Mutating a nanobody against an Acinetobacter DUF2218 protein

The target is a DUF2218 domain-containing protein from Acinetobacter, or possibly a single domain of it.

Target sequence: MNKISELRIDTVNAEKIIKKLTNHWRHKMAIEQYNDTFKIPFSKEINVFLTAYPDHLAAKVESENHEQLIETENVVLSHLNRMAQQEFAATWIRLES

Starting nanobody: QVQLVESGGGSVQAGGSLRLSCAASGSTSSIYYMGWFRQAPGKEREGVAALILGNGNTYYANSVKGRFTVSLDNAKNTVYLQMNSLKPEDTALYYCAADDDGLGLFYIEKFYDYWGQGTQVTVSA

Predicted structure:
Amino acid sequence: MNKISELRIDTVNAEKIIKKLTNHWRHKMAIEQYNDTFKIPFSKEINVFLTAYPDHLAAKVESENHEQLIETENVVLSHLNRMAQQEFAATWIRLES
Amino acid sequence: QVQLVESGGGSVQAGGSLRLSCAASGSTSSIYYMGWFRQAPGKEREGVAALILGNGNTYYANSVKGRFTVSLDNAKNTVYLQMNSLKPEDTALYYCAADDDGLGLFYIEKFYDYWGQGTQVTVSA
């Protein structure tokens, strides 16, 4: 029973940001790429997906635990901000009621 | 570089208490998270507790919630693990770990960059 959260960041730099982040994290995680989507396995229970589009960056967090979901959302966004050297005004949308 | 030194381990009867200390030295202003891990003989190392240095938020494994408390002394750059109501299954080598990248929100060992050498805790029936 996975919890899912999604984030949309309007940017023309999605590919650049994702490459910086995946290069930053590849020493700690076995990052997989499927077309334009990168799967970043934080743990057996927590997976992060980043997808580059020409006009936005899409991020998804899947977790088995609500508290882990929220903590992972914060980690992902804070690192996206660091890679882009700006603070994105974006809000996570949780897909379960 | 960050160096971590654990202390306070020892032997105790079930139901007893111990307080572990982890003193951090070196480039400590860059540390985001500190946590405690433990490894019993023949087992994988597992997360026990973690603390976010910036806001003091704490996280605990379900097996230790209500019995263990992690706390910080900023003046001494020291994190403590207060272990109450100890059980034989708490017997393990306890490690202090630190993260300078902000990935240590979870007690997932691959996210921690610095590790102490461990201090032994033995709980007898």

The site is largely helical, taking in parts of target segments H24 to M29 and Q68 to R82, along with strand and loop residues from P41 to I46. Numbering is sequential along each chain, with no antibody scheme.

Structures and effects alike come from computation, not experiment. Each step mutates the parent sequence, meaning the best design so far, and is compared with it. Mutations are always in the nanobody.

1. What does K110F do in CDR3? The starting nanobody cannot be placed reliably on the target, so K110 has no known partner. Predicted affinity decreases, and the lysine stays. The mutant's position is also uncertain, leaving no contacts to explain the result.

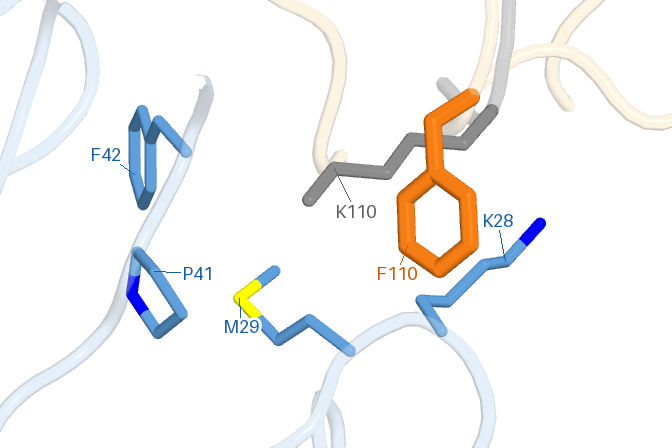
K110F near target K28, M29, P41 and F42, with the old side chain gray, the new one orange and target residues blue. Here and below, any dashes link polar atoms that lie close in one sampled model; the text follows the consensus of the predictions, so the two can differ.

2. How does L103W, also in CDR3, fare? The contacts of L103 are likewise unknown. The mutation is predicted to strengthen binding and is kept. A credible complex now appears, with W103 resting against target H79. Its broad ring may help settle the loop on that helix.

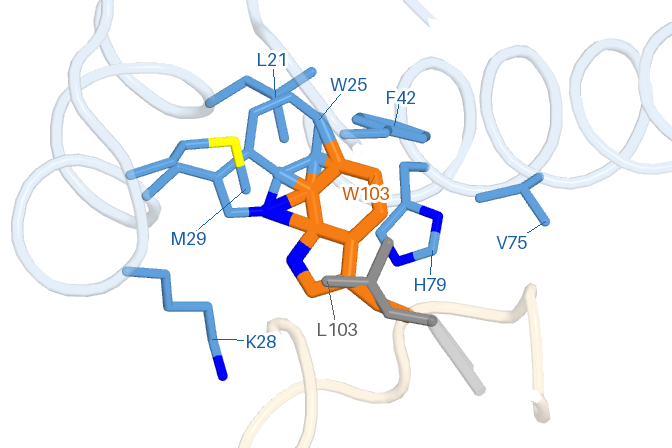
L103W with target residues including W25, V75 and H79.

3. What happens with Y32Q and L105Y together? Y32, in CDR1, has no lasting contact, while L105, in CDR3, lies against target E71, T72 and V75. Predicted affinity is lower, so both are dropped. The binding geometry becomes uncertain. Tyrosine may be too bulky for the leucine's place, but the pair cannot be separated.

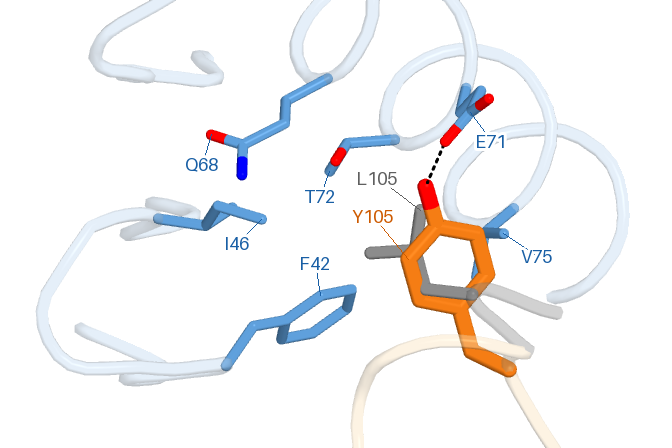
L105Y with target residues including E71, T72 and V75.

4. What comes of adding a side chain with G104I? This CDR3 glycine only grazes target V75 and H79. Predicted affinity increases, and I104 joins the parent sequence. The isoleucine merely brushes V75, and nanobody W103 leaves H79, but nanobody D101 gains a salt bridge to target R82. The benefit may therefore be indirect, with a less flexible residue reshaping the loop.

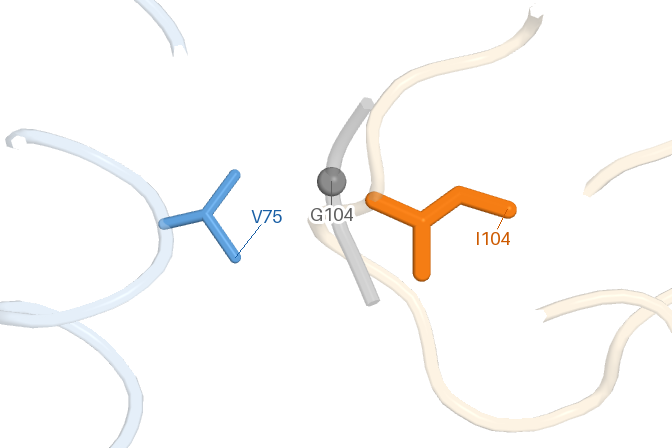
G104I beside target V75.

5. Can one polar ring replace another in Y107H? Y107, in CDR3, hydrogen-bonds to target E71. Predicted affinity falls sharply, and the tyrosine is retained. No dependable complex emerges, perhaps because the shorter histidine cannot reach the glutamate as the tyrosine hydroxyl does.

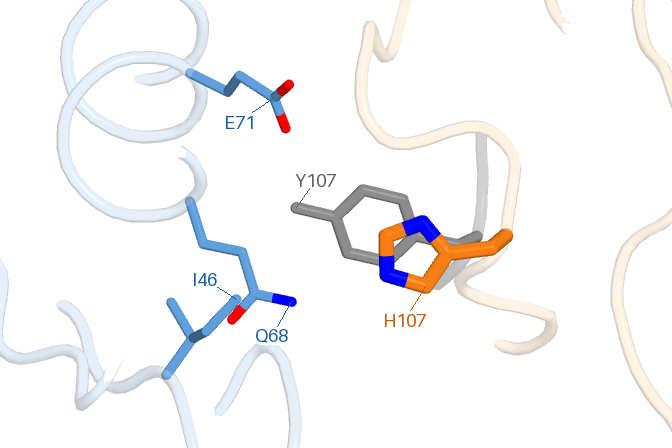
Y107H with target I46, Q68 and E71.

6. What is the effect of trimming a side chain with I108V? I108, in CDR3, makes only glancing contact with target F42, S43 and I46. Predicted affinity is higher, and the valine is carried forward. V108 now sits against F42, and nanobody K110 meets target M29. The smaller residue probably lets this part of the loop seat more closely.

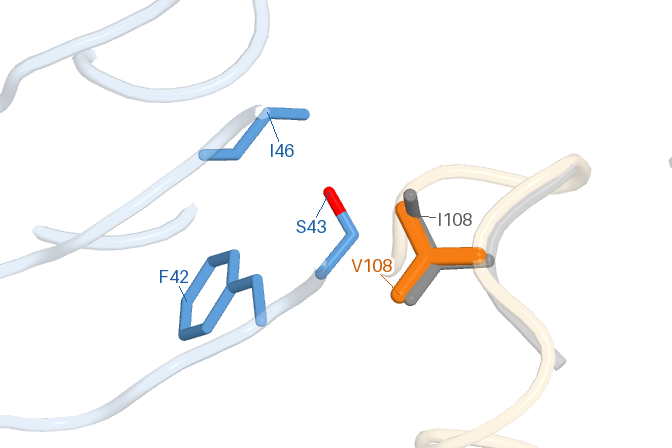
I108V with target F42, S43 and I46.

7. How do T28I and D99A act together? Nanobody T28, in CDR1, has no regular partner, whereas D99, in CDR3, forms a salt bridge with target K28. The pair is predicted to strengthen binding, and both are kept. Neither new residue holds a contact. Nanobody D100 takes over the bridge to K28, while D101 loses a backbone hydrogen bond with target R82. The neighboring aspartate may be better placed for the lysine, though neither mutation can be credited alone.

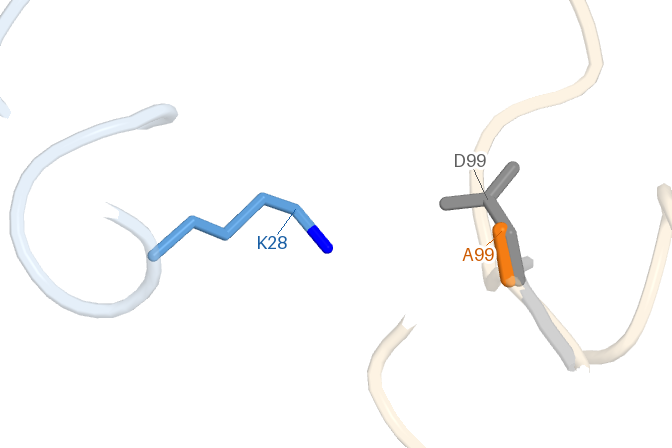
D99A beside target K28.

8. How does the site respond to L105H? The leucine is nestled against target F42, E71, T72 and V75. This mutation is predicted to weaken binding greatly and is discarded. The nanobody no longer docks convincingly. A polar ring likely suits this mostly nonpolar patch poorly, which would also fit the result with tyrosine in step 3.

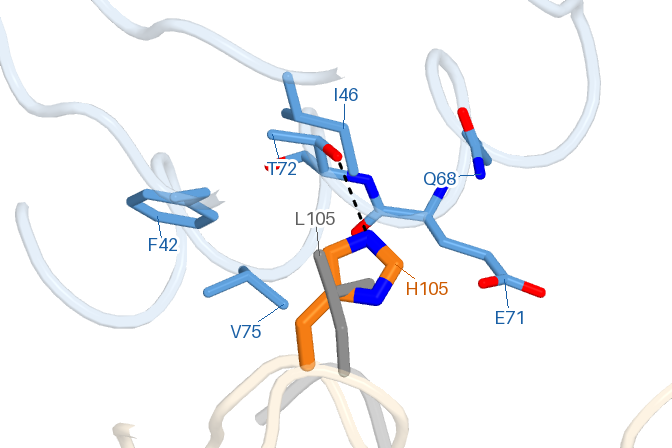
L105H with target residues including F42, E71, T72 and V75.

9. What follows from W103V? In the current parent sequence, the tryptophan leans on target S78. Predicted affinity increases, so valine takes its place. V103 fits against target V75 and H79. Tryptophan outdid leucine earlier, but the loop has since changed, and a compact branched side chain may now sit better on the helix.

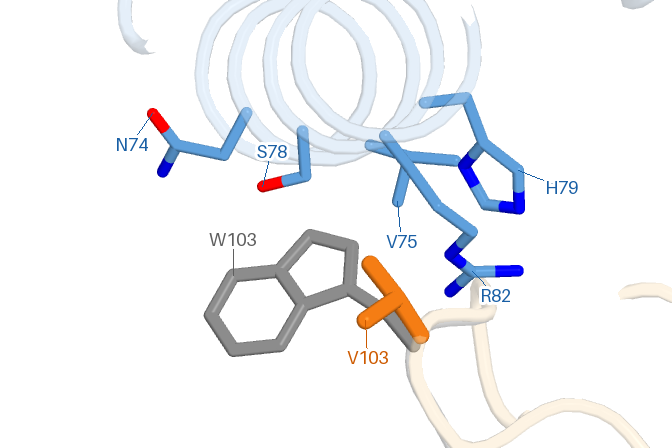
W103V with target residues including V75, S78 and H79.

10. What does a positive charge from I52R do? I52, in CDR2, makes no consistent contact with the target. Predicted affinity is about the same, and the parent sequence stands. The arginine finds no partner either, presumably because it lies away from the interface.

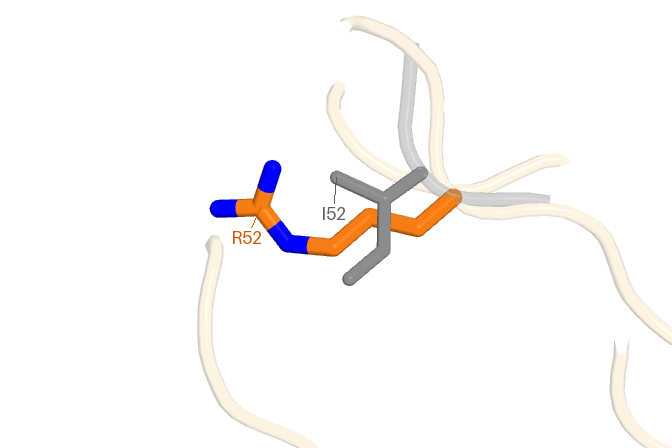
I52R, with no target residue close enough to be drawn.

11. Does removing a ring with Y32S matter? Y32 still has no stable hold on the target. Predicted affinity hardly moves, and the mutation is not adopted. Serine also stays out of contact. This tolerance hints that L105Y caused the loss in step 3, although glutamine was never tested alone.

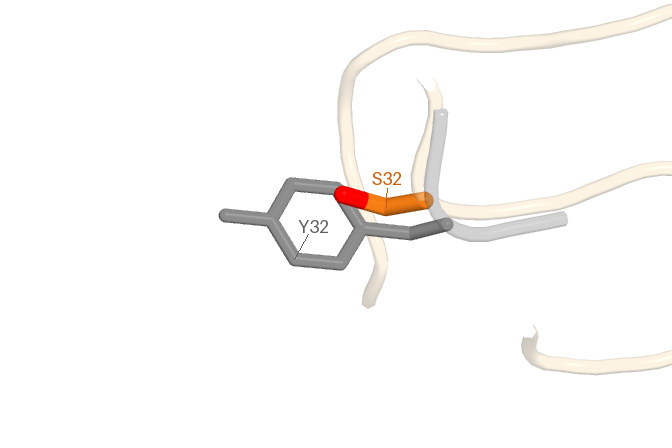
Y32S, with no target residue near enough to show.

12. What about N55D combined with F106W? Neither N55 in CDR2 nor F106 in CDR3 engages the target steadily. Predicted affinity is essentially unchanged, so neither mutation is kept. The replacements also lack partners. Elsewhere, nanobody V103 adds contact with target S78, and D100 loses its bridge to target K28, shifts that may offset each other.

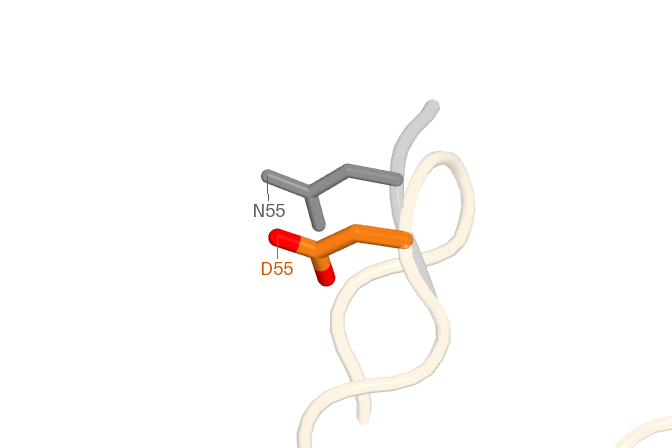
N55D, with no target residue within drawing range.

13. How does the nanobody take Y33W with G54S? Y33 in CDR1 and G54 in CDR2 both lack persistent target contacts. Predicted affinity is far lower, and both mutations are rejected. The model cannot place the mutant with confidence. The contacts do not explain this, though either change might disturb the nanobody's own loops.

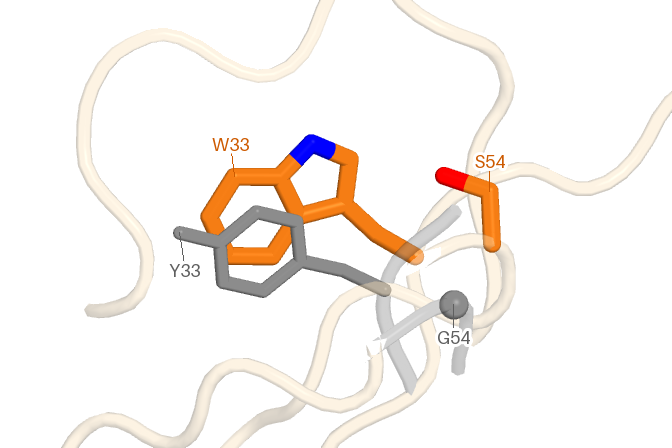
Y33W and G54S, with no target residue close enough to appear.

14. What happens when D101N and V103N put asparagines into CDR3? D101 hydrogen-bonds to target H24 and H79 and pairs with R82, while V103 rests on V75 and H79. Together they are predicted to weaken binding severely, and the parent sequence is unchanged. N101 keeps only the bond to H79. N103 leaves V75, stays against H79 and hydrogen-bonds to it and S78. Nanobody D100 and F111 also lose their links to target K28. The new hydrogen bonds apparently cannot repay the lost charge pairing and nonpolar contact, but each mutation's share is unknown.

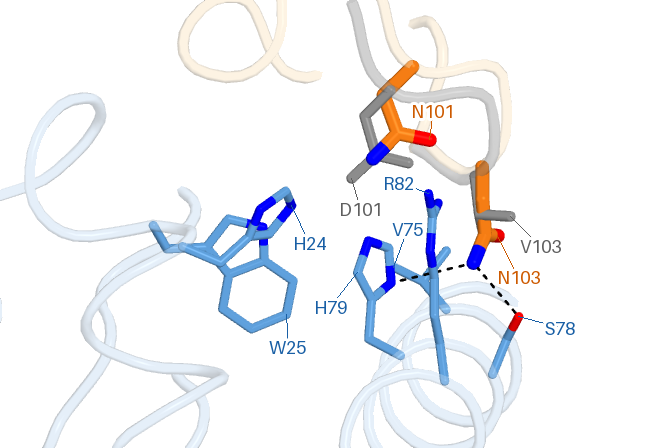
V103N and D101N with target residues including H24, V75, S78, H79 and R82.

15. What results from removing charges with K110S and D113H? In CDR3, K110 hydrogen-bonds to the backbone of target P41, and D113 forms a salt bridge with target K28. Predicted affinity decreases steeply, and both original residues stay. S110 touches target M29 and bonds to the backbone of F42, while H113 only skims H27 and K28. The lost salt bridge is a plausible cause, though the serine may contribute.

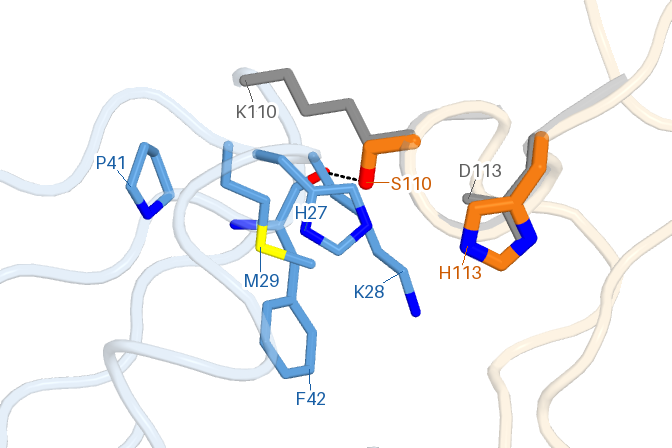
K110S and D113H with target H27, K28, M29, P41 and F42.

16. Can a small hydroxyl stand in for an acid in D101S? The aspartate links target H24, H79 and R82. Predicted affinity is much lower, so D101 remains. The complex can no longer be modelled reliably. Serine is shorter and neutral, and, together with the asparagine result, this suggests that the negative charge facing R82 matters.

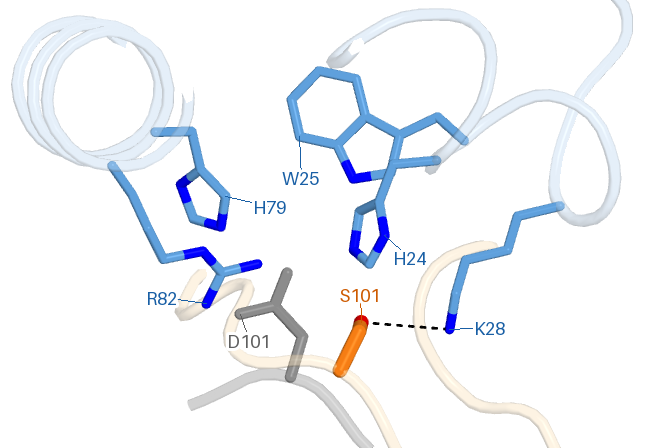
D101S with target residues including H24, H79 and R82.

The best design overall comes from step 9 and differs from the start by T28I, D99A, L103V, G104I and I108V. Its predicted affinity is far higher, and its interface is modelled with confidence.

Final nanobody: QVQLVESGGGSVQAGGSLRLSCAASGSISSIYYMGWFRQAPGKEREGVAALILGNGNTYYANSVKGRFTVSLDNAKNTVYLQMNSLKPEDTALYYCAAADDGVILFYVEKFYDYWGQGTQVTVSA

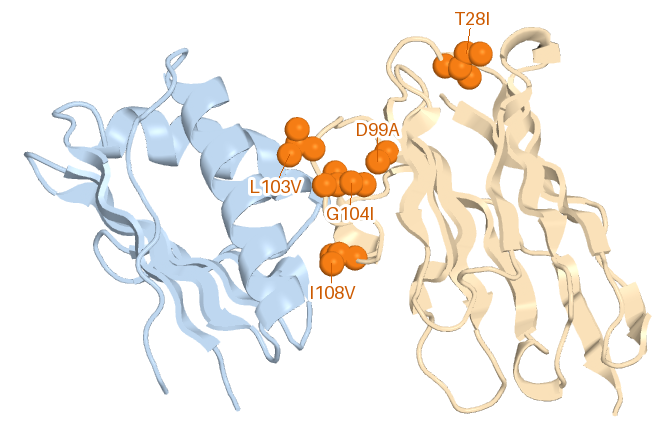
The final complex, with the target pale blue, the nanobody pale orange and the side chains that differ from the start as orange spheres.

The predictions favor a nanobody that meets this target mainly through CDR3, with a nonpolar center flanked by charges. Nanobody V103, L105 and V108 supply compact aliphatic side chains for target V75, H79, T72 and F42, while I104 may shape the loop. Y107 offers a long polar ring that lies on target Q68 and bonds to E71. F111, never mutated, covers target W25, M29 and F42.

Around this center, the models favor an acid at nanobody position 101 for target H24, H79 and R82. D100 and D113 pair with target K28, although the D100 bridge seems less essential. K110 reaches the backbone of target P41, and framework E44, also untested, pairs with target K44.

The predictions argue against polar rings at nanobody position 105, histidine at 107, neutral residues at 101, and the paired changes tried at 110 and 113 and at 33 and 54. The substitutions at 32, 52, 55 and 106, which make no steady target contact, offer no predicted gain.